Researcher: A phenylalanine sits among leucines and lysines on a helical face of my target, the transcriptional regulator MraZ from Chitinophagaceae.

Target: MASVYGEYKVSMDAKGRLLVPADFRKQLPETDVHTYVVKRGLDNCLTLYILSEWEKLSQQLDEMSAFNPKVQKFKRLFLDGINLVEVDSAGRILIPKPLQEFAGLNKEIVFWAQGNKVEIWDKARKEQYIADQQSEEEDLANELFN

Starting minibinder: DFYEELTKEEYKMLSFIIEIIMKMPETGDIFDENIRVSVGGKEYTKSDLLDIMEEFFEKLESR

Folding the sequences together gives this model.
């Protein structure tokens, strides 16, 4: 199956609810459309996993722990801080307030599907992140050619 | 709070490890050096992944 890619603009209400894009949900198995896993992302965004992908990751960690017992401790750290969010009857998920604050989420949200994961960004922060990445690429090019 | 238990650098490493795991095939010999995935312009085997995870955990335990 081709992975789902797309950048969706959505709005978050004052309580922290945002609509899961219908075009994204249509591409998911029925077992994956009701509950998602949300956690902190790398660059002050959030990461959303489809439940079946999360279960696959957990299973891979369990299999690797047979070769290195420290993988089980890693799994415990990874599981700490995740949030299961259920889709309501209007097709929305509620982002827990600590995650809203971590990601600086306000009204305008980008829901960015990257195949095996989704990143949830405040629109202004994503624009700044992209601008910062372009500057870093220019700096690296200058170092290599100068 | 989860963020307070991990430094920003530790969180970066955690996220990087997860990305590698999610790209690895679910099957295959852990020692097969021909099974590689590309993340951030570098290639990793399952053995590399286990080494990275072990180093990450050792650093975490030392603080």
């Amino acid at each position: 199956m081709a992975s789902v890619y797309g950048e969706y603009k959505v709005s978050m209400d004052a309580k922290g609810r945002l609509l899961v894009p219908a075009d994204f949900r249509k591409q998911l198995p029925e077992t994956d459309v009701h509950t998602y896993v949300v956690k902190r992302g790398l660059d002050n965004c959030l990461t959303l996993y489809i439940l079946s992908e999360w279960e696959k990751l957990s299973q891979q960690l369990d299999e690797m722990s047979a070769f290195n017992p420290k993988v089980q401790k890693f799994k415990r750290l990874f599981l700490d801080g995740i949030n299961l969010v259920e889709v309501d009857s209007a097709g929305r998920i509620l982002i827990p307030k600590p995650l809203q604050e971590f990601a600086g989420l306000n009204k305008e949200i980008v829901f960015w599907a990257q195949g095996n994961k989704v990143e949830i960004w405040d629109k202004a922060r994503k624009e700044q992140y992209i601008a910062d990445q372009q500057s870093e690429e220019e700096d690296l090019a200058n170092e290599l050619f100068n | 709070d989860f963020y307070e238990e991990l430094t920003k650098e530790e969180y970066k490493m955690l996220s990087f490890i997860i990305e590698i795991i999610m790209k690895m095939p679910e099957t295959g010999d852990i020692f097969d050096e021909n099974i590689r995935v590309s993340v951030g312009g570098k290639e990793y085997t399952k053995s590399d992944l286990l080494d990275i995870m072990e180093e990450f955990f050792e650093k975490l335990e030392s603080r």

Modeller: Nothing here has been made or tested; structures and binding effects are all predictions. The starting binder has no reliable placement on the target.

Researcher: Verdict on M53R with E61V, both in binder helix 2?

Modeller: Detrimental, as predicted. The design still finds no settled position, so contacts cannot say why.

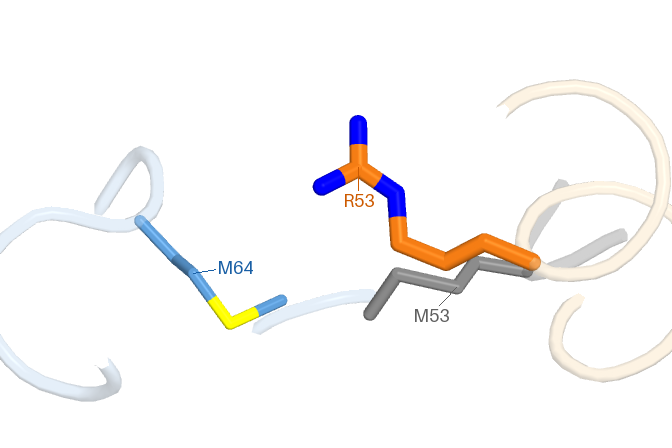
M53R near target Met64, with the old binder overlaid on the new pose, the old side chain gray, the new orange and target residues blue. The close-ups each come from a single predicted structure, whose polar contacts are dashed; the text goes by what most predictions agree on, which may be fewer bonds.

Researcher: Characterise the outcome of M22L, in helix 1.

Modeller: Predicted binding is unchanged, and the placement stays uncertain.

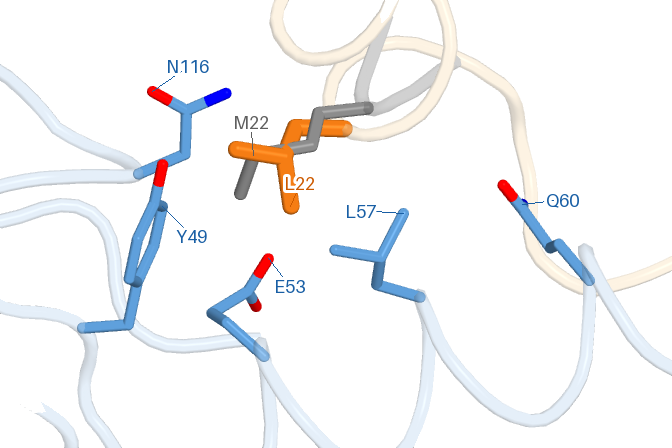
M22L near target Tyr49 and Leu57.

Researcher: Which way does affinity move with I18L in helix 1 and E26F in the loop?

Modeller: Computed affinity stays put, with no dependable interface to interpret.

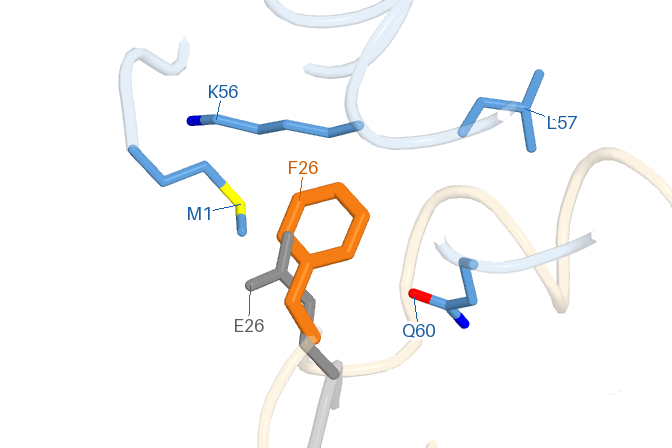
E26F near target Lys56 and Gln60.

Researcher: Before I order L49V with L60N, in helix 2, do they hurt binding?

Modeller: No, they look essentially neutral in the prediction. The pose remains unresolved, so we keep the starting sequence.

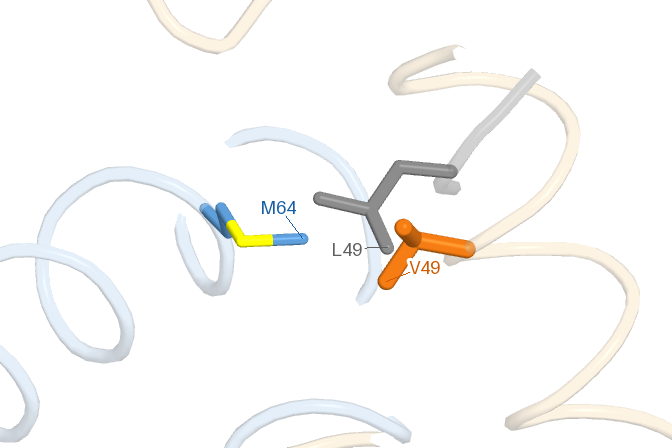
L49V near target Met64.

Researcher: Any penalty from Y11R and S15E in helix 1, F31M in the loop and E54D in helix 2?

Modeller: None; a predicted bonus, giving the best design so far and a credible pose. Binder Glu15 forms a salt bridge with target Lys39, Met31 rests on target Phe67, Asp54 hydrogen-bonds to target Asn68, and Arg11 grazes target Leu42, Asn44 and Phe102. Charge pairing may help orient the binder, but no substitution can be credited alone.

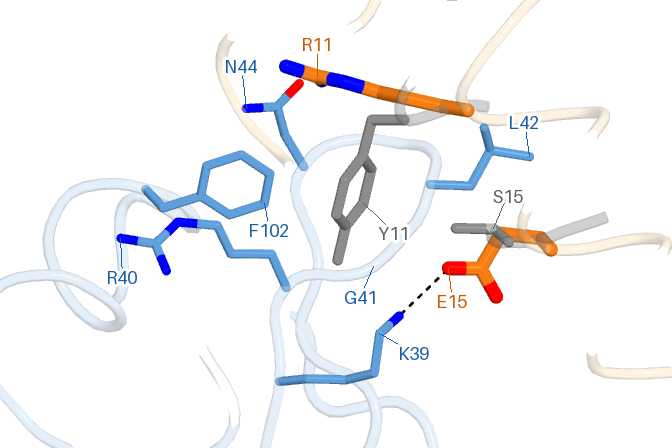
Y11R and S15E near target Lys39, Leu42 and Phe102.

Researcher: Building on that, binder Leu50 in helix 2 lies against target Met64. Verdict on L50Y?

Modeller: Beneficial in the prediction, so it is carried forward. Tyrosine keeps Met64 and also reaches target Val71. Its larger ring probably covers more of this hydrophobic patch.

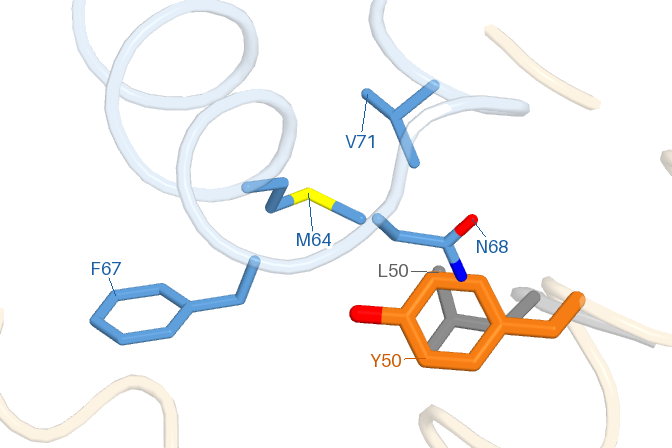
L50Y near target Met64 and Val71.

Researcher: Binder Glu19, in helix 1, only brushes target Asn116. Characterise E19S.

Modeller: Predicted binding is severely impaired. Serine makes no lasting contact, and binder Tyr3 and Glu4 lose interactions with target Leu42 and Phe102. Serine favors helices less than glutamate does, which may matter; the faint original contact cannot explain such a drop.

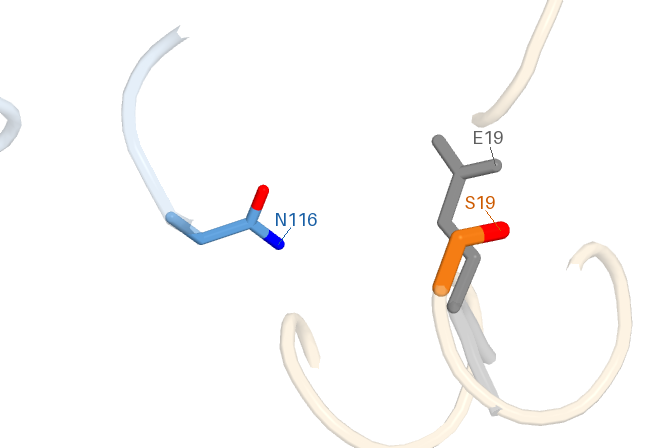
E19S near target Asn116.

Researcher: Binder Phe2, in the opening loop, packs against target Leu77 and Asp80, while Glu61 pairs with target Lys73. Where does affinity go with F2M and E61Y?

Modeller: Sharply downward, by prediction. Met2 keeps Leu77 and a backbone hydrogen bond to Asp80, but stops packing on Asp80. Tyr61 leans on Lys73 without a salt bridge. Either loss could contribute.

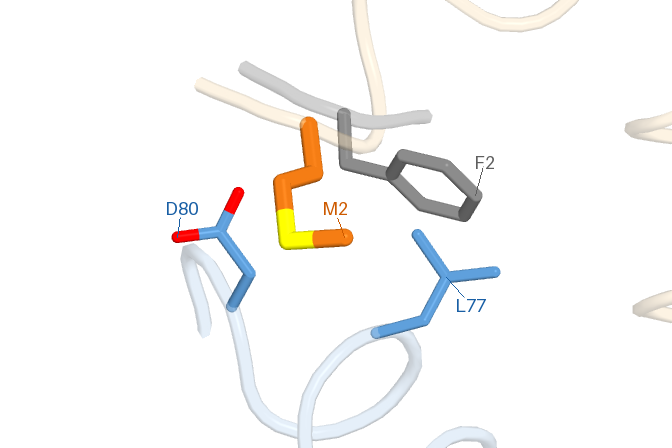
F2M near target Leu77 and Asp80.

Researcher: Binder Lys8 pairs with target Asp43, Ile17 touches target Phe74, Ile18 meets target Leu57, Phe74 and Phe78, and Leu60 skims target Leu77. Would K8A, I17V, I18L and L60I together hurt?

Modeller: Yes, modelled binding suffers badly. Ala8 loses the salt bridge, while the other three keep their partners. Binder Leu14 and Phe56 also slip off target Phe78 and Phe74, so both lost charge and altered packing are suspects.

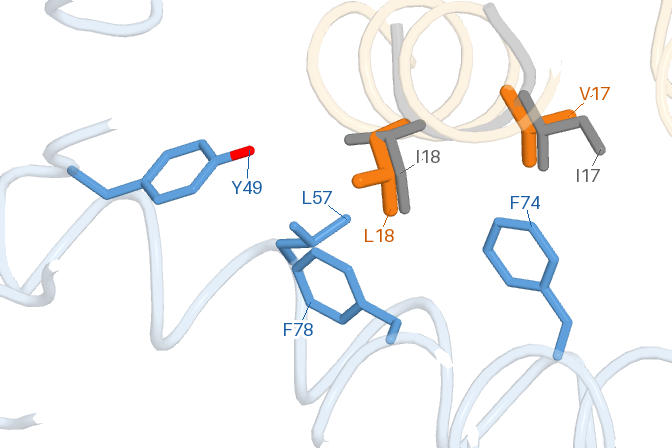
I18L and I17V near target Leu57, Phe74 and Phe78.

Researcher: Back to binder Phe2, against target Leu77 and Asp80. Any penalty from F2I alone?

Modeller: Yes, a predicted penalty. Isoleucine keeps the same partners, but binder Leu14 loses target Phe78, and Tyr3 loses its hydrogen bond to the target's Leu42 backbone. The flat ring may seat this end of the binder better than an aliphatic side chain.

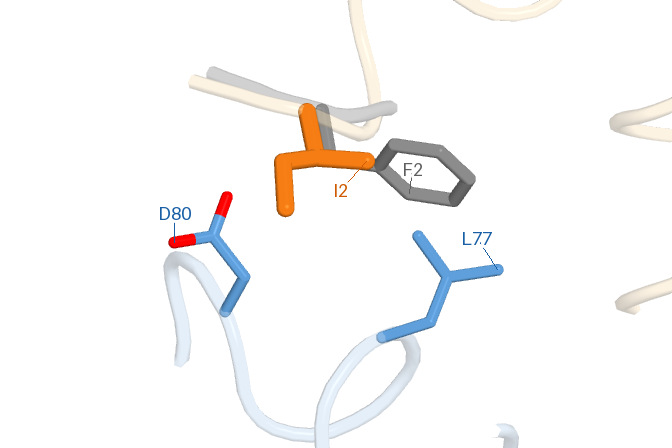
F2I near target Leu77 and Asp80.

Researcher: Binder Arg11 grazes target Leu42, Asn44 and Phe102, and Ile30 in the loop rests on target Glu63 and Phe67. Verdict on R11E with I30V?

Modeller: Predicted to be detrimental. Glu11 only skims Leu42, Val30 loses steady contact, and binder Asp1 loses its salt bridge to target Arg40. Charge reversal or the shorter loop residue could be responsible.

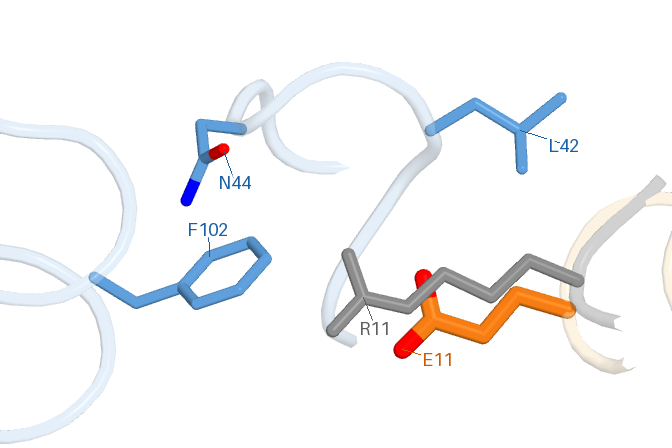
R11E near target Leu42, Asn44 and Phe102.

Researcher: Binder Glu26 pairs with target Lys56, and Met53 touches target Lys70, Val71 and Phe74. Characterise E26N with M53I.

Modeller: Predicted binding improves, making this the best design so far. Asn26 merely brushes target Gln59 and Gln60, and Ile53 keeps only Lys70. However, binder Ile21 and Leu49 gain target Leu61 and Met64, so the benefit may come from the helices settling differently.

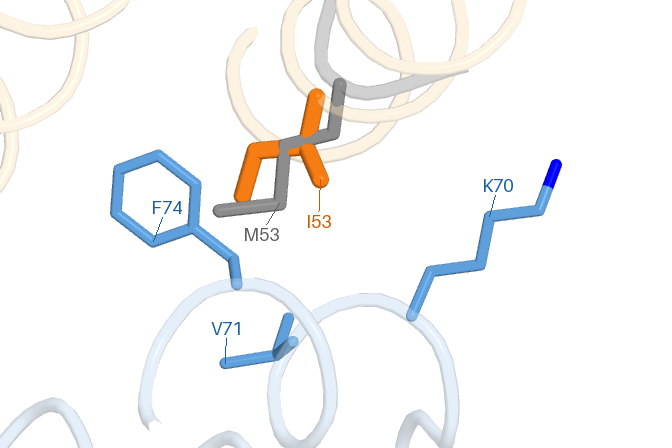
M53I near target Lys70, Val71 and Phe74.

Researcher: Binder Leu14 contacts target Phe74 and Phe78; Phe57 covers target Lys70, Lys73, Phe74 and Leu77. Which way does affinity move with L14M and F57V?

Modeller: Upward in the prediction, and both are kept. Met14 adds Leu77, Val57 gives it up, and binder Ile53 shifts onto target Val71 and Phe74. Flexible methionine may fill space the ring vacates, though the two effects cannot be separated.

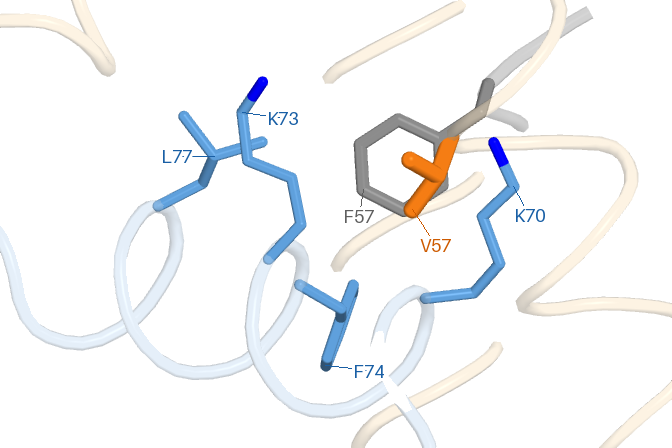
F57V near target Lys70, Lys73, Phe74 and Leu77.

Researcher: Binder Lys8, in helix 1, still pairs with target Asp43. Does K8Q hurt?

Modeller: No, it is expected to be essentially neutral, and lysine stays. Glutamine hydrogen-bonds to Asp43, suggesting that a polar partner suffices without a charge.

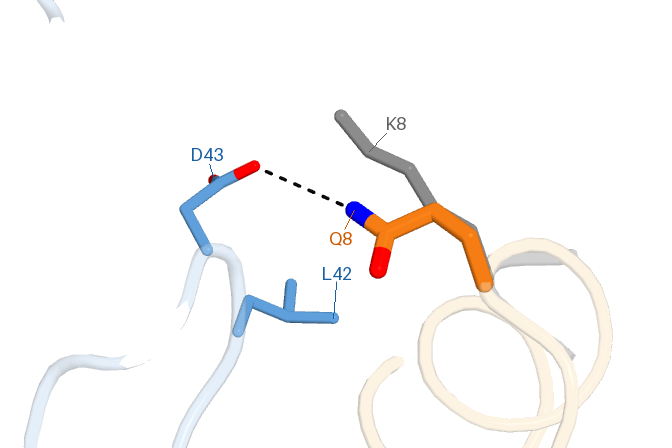
K8Q near target Leu42 and Asp43.

Researcher: Binder Phe2 rests on target Leu77 and Asp80, Glu4 on target Arg40 and Phe102, and Ile18 on target Leu57, Phe74 and Phe78; Met24 skims target Gln60. Any penalty from F2L, E4D, I18A and M24S?

Modeller: Yes, a computed penalty. Leu2 and Ser24 keep their partners. Asp4 retains the Arg40 salt bridge but loses its packing, and Ala18 reaches only Phe78. A gap in the hydrophobic centre is one plausible cause among several.

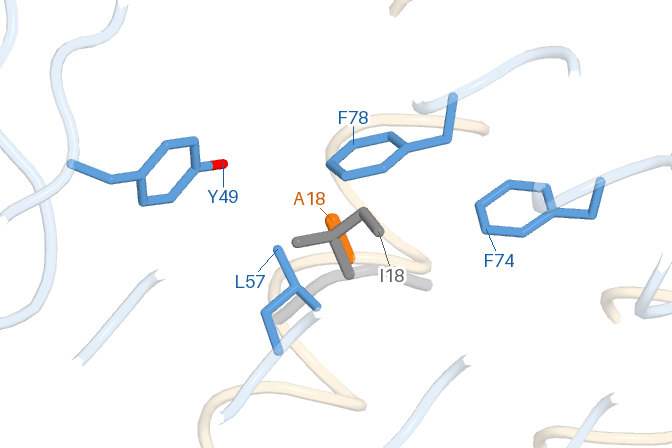
I18A near target Leu57, Phe74 and Phe78.

Researcher: Binder Arg11 now lies on target Phe102, and Ile53 on target Val71 and Phe74. Verdict on R11K with I53A?

Modeller: Strongly detrimental, as modelled. Lys11 leaves Phe102 and just brushes target Leu42, while Ala53 hardly reaches Val71. Lysine lacks arginine's flat tip and alanine lacks bulk, so both may weaken packing.

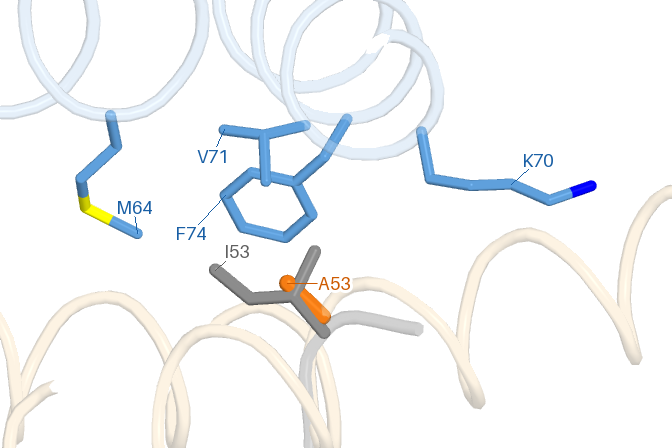
I53A near target Val71 and Phe74.

Researcher: Binder Glu4 pairs with target Arg40 and touches Phe102; Asp54 rests on target Lys70. Characterise E4F with D54E.

Modeller: Predicted binding is unchanged, so neither is kept. Phe4 holds Phe102 without the salt bridge, and Glu54 keeps Lys70 while hydrogen-bonding to target Asn68. Gains and losses may cancel. Binder Tyr3 loses its bond to the target's Leu42 backbone here too, so that loss alone need not be costly.

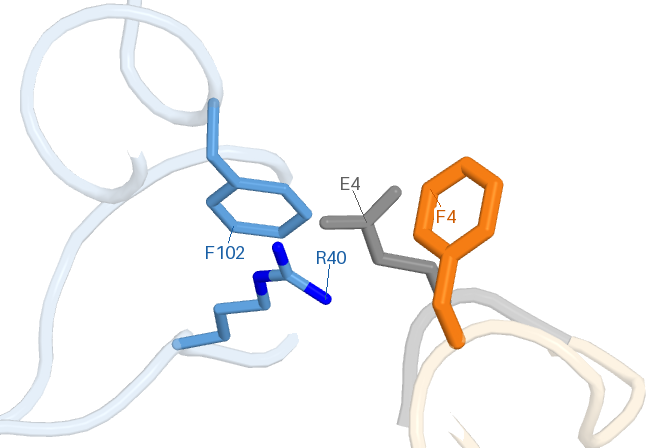
E4F near target Arg40 and Phe102.

Researcher: Which design is best overall?

Modeller: The one carrying Y11R, L14M, S15E, E26N, F31M, L50Y, M53I, E54D and F57V. It has a confident modelled interface and is predicted to bind far better than the start.

Final binder: DFYEELTKEERKMMEFIIEIIMKMPNTGDIMDENIRVSVGGKEYTKSDLYDIIDEFVEKLESR

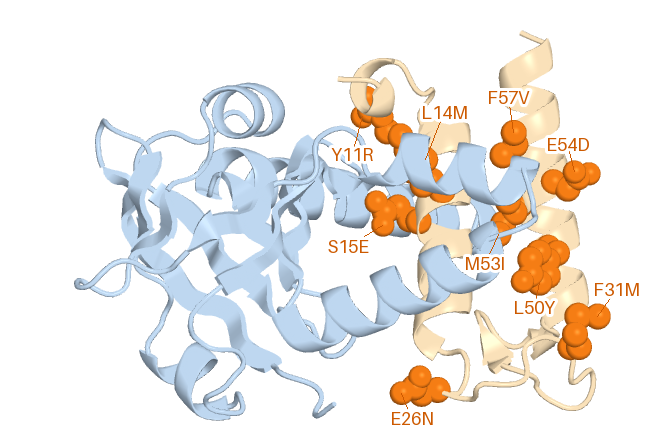
The final complex, with the target pale blue, the binder pale orange and substituted side chains as orange spheres.

Researcher: What does this target want from a binder?

Modeller: The predictions favor hydrophobic cover around target Phe74, supplied by binder Met14, Ile17, Ile18, Ile53, Phe56 and Val57, and extended toward target Leu57 and Met64 by Ile21, Met22 and Leu49. They favor aromatic rings at binder positions 2 and 50, against target Leu77 and Val71 respectively.

Around the rim, binder acids at 1 and 4 meet target Arg40, Glu15 meets Lys39, and Glu61 meets Lys70 and Lys73, although the pair at position 4 looks dispensable. Binder position 8 accepts lysine or glutamine opposite target Asp43.

The predictions argue against aliphatic residues at binder position 2 and serine at 19. More tentatively, since these changes came in groups, they disfavor alanine at 8, 18 or 53 and replacing Arg11 with glutamate or lysine.